# A minibinder against the tyrosine-bearing loop of a DUF5615 protein

A tyrosine in a loop near the end of the chain marked this site on the target, a bacterial DUF5615 domain-containing protein. The starting design, a 94-residue minibinder, surrounded it with helices 2 and 4 and ran a loop along the adjoining strand.

Target sequence: MSIKFLLDENIPYALIDLLESRGFTVMHLKRIGKGGIRNGEVYEFAEKNKMWIITRDADFQNIKKFNTYNVAGIILIKLTLTKTDYLLKSLKRFLDKYNDKLSEKRLIIVEDYVVRVY

Starting binder: NKKEDKELFNLFMKLYKEEFKKAKKEESSDGDIGLQIMFKALIRLLQEYGFSASKLKRLLDLIEKKFGGKMSEEEKAAFEEFKEDVMEVAKELQ

The predicted pose of the binder on its target:
């Protein structure tokens, strides 16, 4: 089955196109009418649908919450710029090098030049 | 001038060492750890010390001059891309 991504409301829509071009199934909270829901509701939605959460919200690096929910995984974006082109460039590099890390439940933190995997 | 350049480089090295210590405490990191440490130090110069983009570019040139002779062709290419990233960030954060 294709890996499924759930994009947090503040993630640019352009990332949908990138992820779909790589063969992934993608939902965006804002497009499905779930913008502004609480983080617990995001966890629950991702758990129910077996999705990877992509977010910039640092609350999602909380390991106790991560272990509580049976989500597919979490990618936390901690880039210095939130500009769309910079995000796409950084995520392209991540997907090119670390695609294998998506095969198991992981908390992944993407920084400008390093990746942290838990 | 040489005095100003020396002061720029010394301040950068101070921040680099601080970020290096922080990176040693972090686990499960992979990628270009050296560039990440350097990147964090340079961004701090912009945000905490008020460096202009031109001052930062001058510092990048100083860094390349001091270490460029020891770089492989692959490392040189990566550093050029890194410099472009830093200058993009400097423009956006000003």

All structures and changes in binding described here came from computation, not experiment. Each candidate was compared with the baseline, the best design up to that point. Edits always refer to the binder, and the tyrosine is the target's Tyr113.

## Helix 2 and the loop before it

The first candidate, Q36W, replaced a helix 2 glutamine that lay against the target's Tyr113 and Val114 and hydrogen-bonded to the Tyr113 backbone. It underperformed in silico. Tryptophan kept only the Val114 contact, suggesting that a bulky ring was a poor substitute for an amide able to reach the backbone.

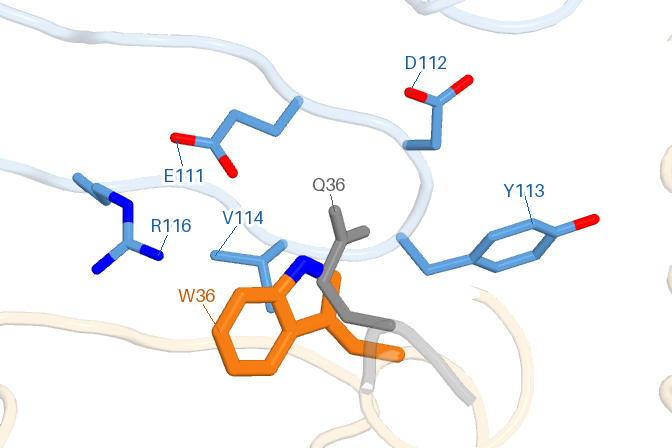
Q36W near the target's Asp112, Tyr113 and Val114, with the old side chain gray, the new one orange and target residues blue. These views use one predicted model apiece and draw its polar contacts as dashes; the discussion ignores those that don't recur across predictions.

D30F/I43A changed a loop aspartate bonded to the target's Tyr98 and Val115 backbone, and a helix 2 isoleucine resting on its Thr80. The pair was predicted to be harmless but was not kept. Phe30 retained the backbone bond and met the target's Tyr98, Lys101 and Val117, while Ala43 only grazed Thr80. Gains and losses may have cancelled.

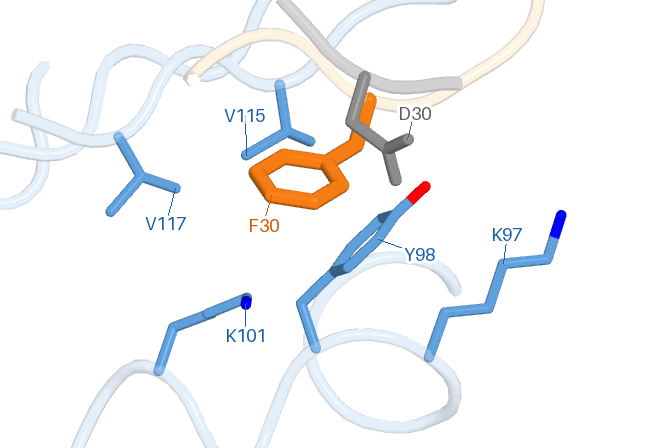
D30F beside the target's Tyr98, Lys101, Val115 and Val117.

In E27S/K40R, the old loop glutamate had brushed the target's Arg116 and Tyr118, and the helix 2 lysine its Glu111. The computed outcome was essentially unchanged, so the baseline stayed. Ser27 hydrogen-bonded to Tyr118 and Arg40 formed a salt bridge with Glu111, but such bonds often gain little where water competes for them.

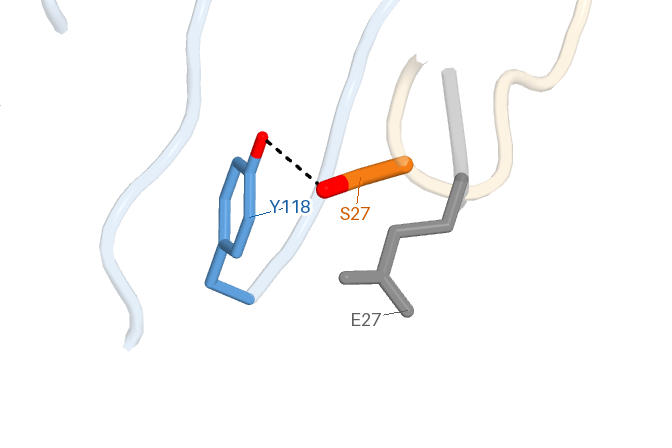
E27S beside the target's Tyr118.

E26R/I33L altered a loop glutamate near the target's like-charged Glu111 and a helix 2 isoleucine just reaching its Val114. This candidate drew level in silico and was set aside. Arg26 paired with Glu111 but approached the target's Arg116, perhaps trading one repulsion for another. Leu33 remained marginal.

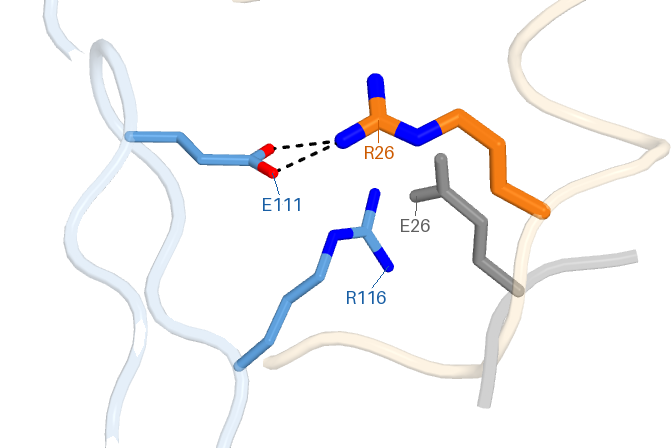
E26R with the target's Glu111 and Arg116.

## The side chains around the target's Tyr113

F82Y added a hydroxyl to a helix 4 phenylalanine that leaned on the target's Tyr113. The edit was predicted to be harmful. The ring contact survived, but the binder's Asp85 no longer nestled against Tyr113. The hydroxyl may have been awkward to accommodate in a largely nonpolar spot.

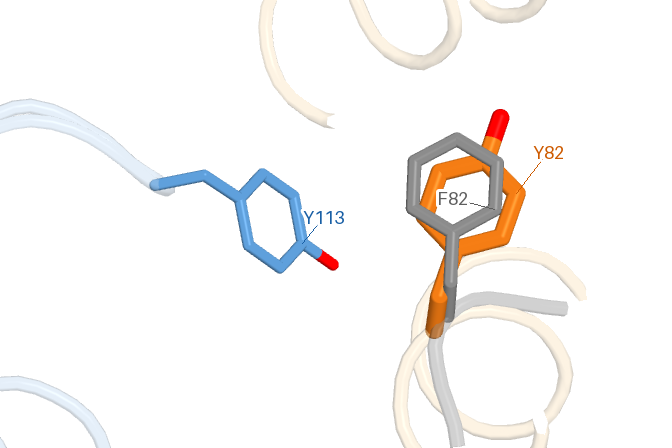
F82Y next to the target's Tyr113.

On helix 2, F39M replaced a ring touching the target's Thr80, Asp112 and Tyr113. Predicted binding hardly moved, and the edit was not adopted. Methionine held only Tyr113, so a flexible nonpolar chain apparently sufficed, although new salt bridges elsewhere may have compensated.

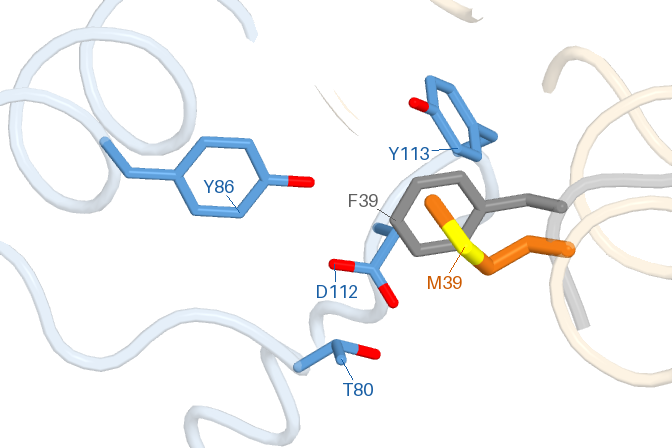
F39M among the target's Thr80, Tyr86, Asp112 and Tyr113.

D85E lengthened a helix 4 aspartate that formed a salt bridge with the target's Lys89 and both touched and hydrogen-bonded to its Tyr113. It outperformed the baseline in silico and was carried forward. Glu85 kept the hydrogen bond and paired with the target's Arg93, while the binder's Gln36 gained a bond to Asp112. The extra methylene probably placed the carboxylate better between the tyrosine and the basic helix.

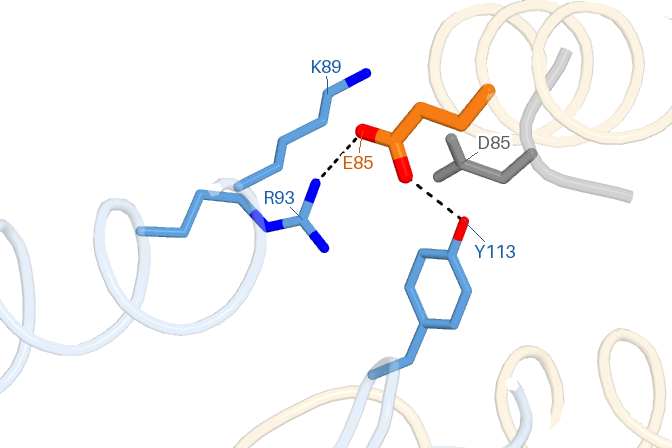
D85E with the target's Lys89, Arg93 and Tyr113.

S28A/E85R replaced that glutamate, along with a loop serine bonded to the target's Val117 backbone. The prediction was that the pair was harmful. Ala28 kept only the main-chain bond. Arg85 still bonded to Tyr113 but brought positive charge close to the target's Arg93, a plausible cost that could not be separated from the serine's loss.

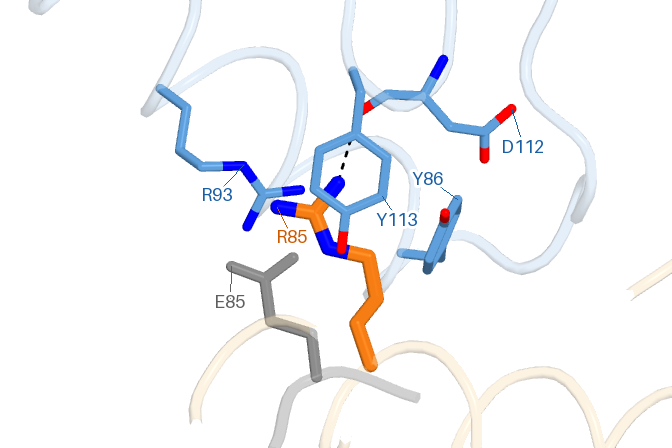
E85R among the target's Tyr86, Arg93, Asp112 and Tyr113.

## The junction of the loop and helix 2

Next came I33Q/Q36L. Ile33 had rested on the target's Val114, and Gln36 had bonded to its backbone from Asp112 to Val114 and to the Asp112 side chain. The candidate underperformed by a wide margin in silico. Leu36 touched Asp112 and Val114 but could not hydrogen-bond, and Gln33 scarcely reached the target. Losing the amide at 36 likely mattered, though either edit could have contributed.

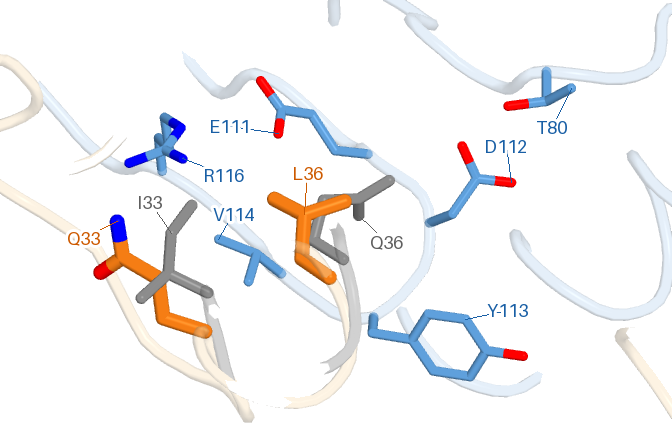
I33Q/Q36L near the target's Asp112, Tyr113, Val114 and Arg116.

D32R reversed the charge of a loop residue whose main chain bonded to that of the target's Tyr113. This was predicted to be harmful. The bond persisted, but the binder's Ser28 lost its main-chain bond to the target's Val117, so the long side chain may have unsettled the loop.

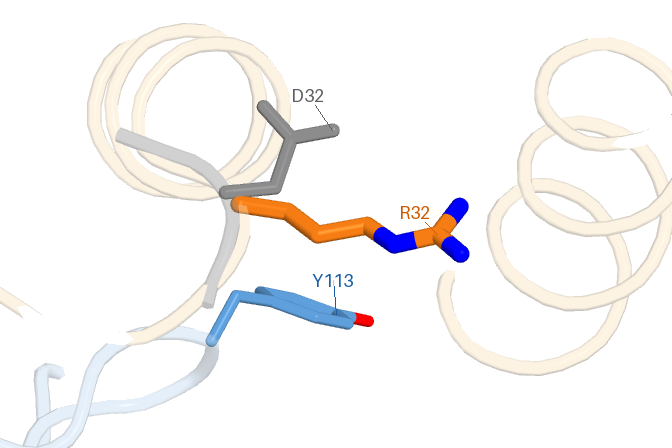
D32R beside the target's Tyr113.

K3Y/D32S changed the same aspartate and a lysine near the N terminus with no lasting target contact. Predicted to be helpful, both edits entered the baseline. Ser32 kept the main-chain bond, and Tyr3 also stayed clear of the target. The contacts did not explain the gain, and neither edit was tested alone.

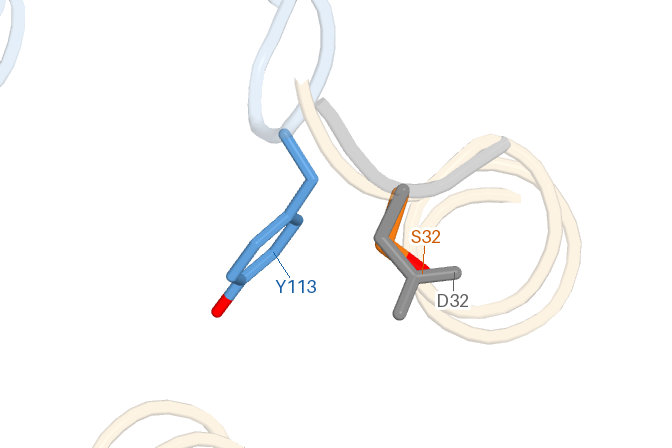
D32S beside the target's Tyr113.

With Q36K, a lysine replaced the glutamine bonded to the target's Asp112 and to the Tyr113 backbone. In silico, it underperformed severely. Lys36 gained a salt bridge to the target's Glu111, but gave up those hydrogen bonds and sat near its Arg116. As with tryptophan and leucine, the missing amide was a likely cause.

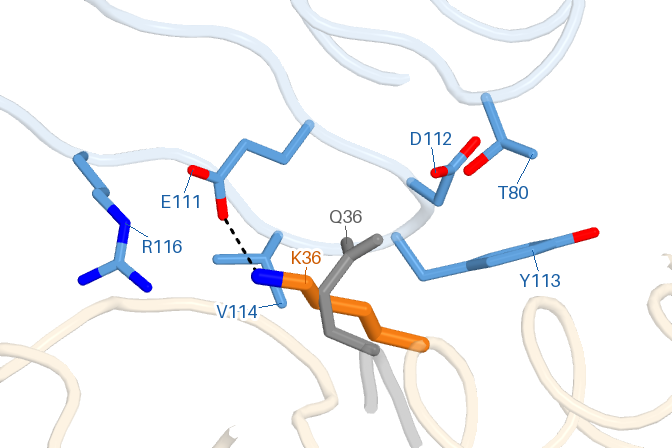
Q36K among the target's Glu111, Asp112, Tyr113, Val114 and Arg116.

## Helix 4 and the strand-facing loop

S29P/F82Y combined edits to a loop serine that skimmed the target's Val114 to Arg116 and to the phenylalanine against its Tyr113. Together they were predicted to be very harmful. Tyr82 left Tyr113 for the target's Leu81 and Tyr86 and hydrogen-bonded to Thr80, while Pro29 only grazed Arg116. F82Y had already been unfavorable alone, and proline, being rigid and lacking a backbone NH, may have added to the cost.

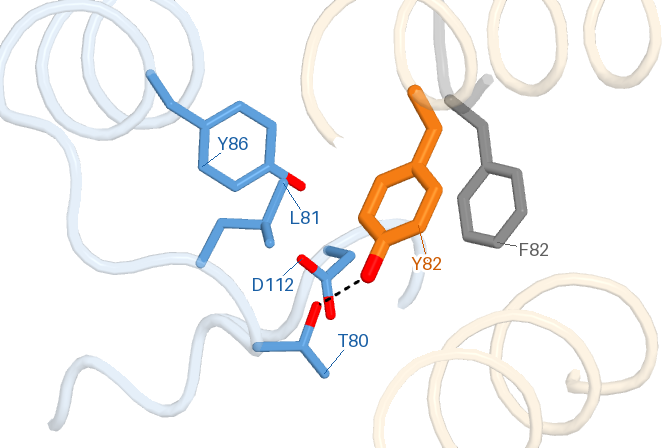
F82Y near the target's Thr80, Leu81, Tyr86 and Asp112, with the old binder laid onto the new pose.

E85M removed the carboxylate that, in this baseline, engaged the target's Lys89, Arg93 and Tyr113. The candidate underperformed in silico. Methionine merely lay against the target's Tyr86, which evidently did not replace the polar interactions.

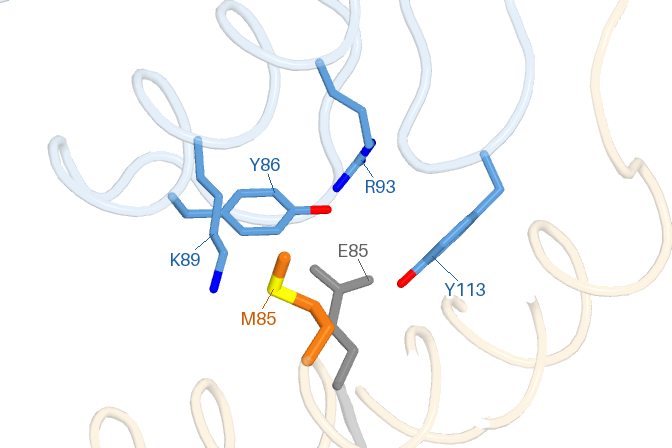
E85M among the target's Tyr86, Lys89, Arg93 and Tyr113.

In the loop, S28V/D30G replaced a serine whose main chain bonded to the target's Val117 and an aspartate engaging its Lys97, Tyr98 and Val115 backbone. This pair outperformed the baseline in silico and was retained. Val28 settled against the target's Val114, and Gly30 kept the Val115 bond. The binder's Ser29 and Glu26 gained backbone bonds to Val115 and Arg116, respectively. Nonpolar contact and glycine's flexibility may together have seated the loop better along the strand.

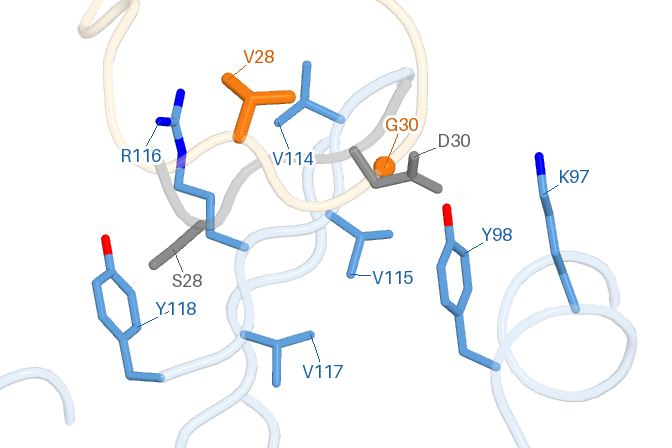
S28V/D30G along the target's Val114 to Tyr118, with Lys97 and Tyr98 also drawn.

F82L put an aliphatic side chain in place of the ring against the target's Tyr113. It was predicted to be harmless, without displacing the baseline. Leucine preserved the contact, suggesting that nonpolar character mattered more than aromaticity. The binder's Glu85 lost its bonds to Arg93 and Tyr113 at no net cost, a caution against trusting any single modelled contact.

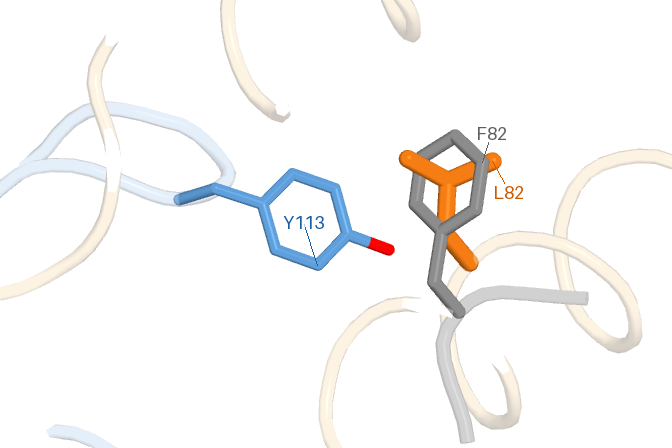
F82L next to the target's Tyr113.

K24D/E85Y changed a loop lysine that touched and hydrogen-bonded to the target's Arg116, and the glutamate linking its Arg93 and Tyr113. The computed result marked the pair as strongly harmful. Asp24 added a salt bridge to Arg116, while Tyr85 lay against the target's Tyr86, Lys89 and Tyr113 without polar bonds. Losing the acid at 85 probably contributed, as with methionine, but the share of K24D remained unknown.

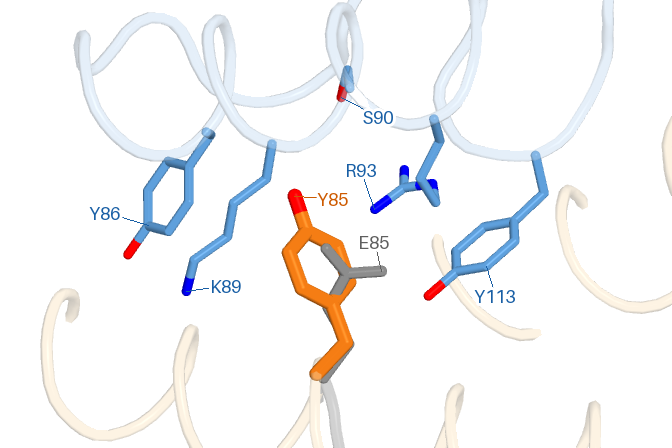
E85Y among the target's Tyr86, Lys89, Arg93 and Tyr113.

## What this target wants from a binder

The best design carried K3Y/S28V/D30G/D32S/D85E. It far outperformed the start in silico, and its interface was predicted with confidence.

Final binder: NKYEDKELFNLFMKLYKEEFKKAKKEEVSGGSIGLQIMFKALIRLLQEYGFSASKLKRLLDLIEKKFGGKMSEEEKAAFEEFKEEVMEVAKELQ

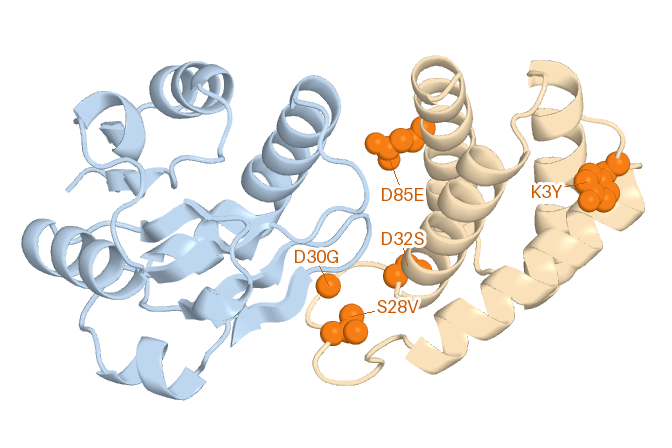
The final complex, with the target pale blue, the binder pale orange and side chains that differ from the start as orange spheres.

The predictions favored glutamine at binder position 36, hydrogen-bonding to the target's Asp112 and Tyr113 backbone, and glutamate at 85, within reach of its Tyr113 and Arg93. They also favored nonpolar side chains around Tyr113: Leu35, which was never varied, phenylalanine or methionine at 39, and phenylalanine or leucine at 82. The binder's Ile43 and Val89 covered the neighboring patch around the target's Leu81.

Along the target's Tyr113 to Val117, the preferred loop made backbone hydrogen bonds, with valine at 28 and small residues at 30 and 32, although these were supported only as parts of paired edits.

The predictions argued against replacing Gln36, removing the acid at 85, or placing tyrosine at 82 or arginine at 32. Proline at 29 was suspect but never isolated. Candidates that added salt bridges to the target's Glu111 or Arg116 through an edited side chain brought no predicted gain.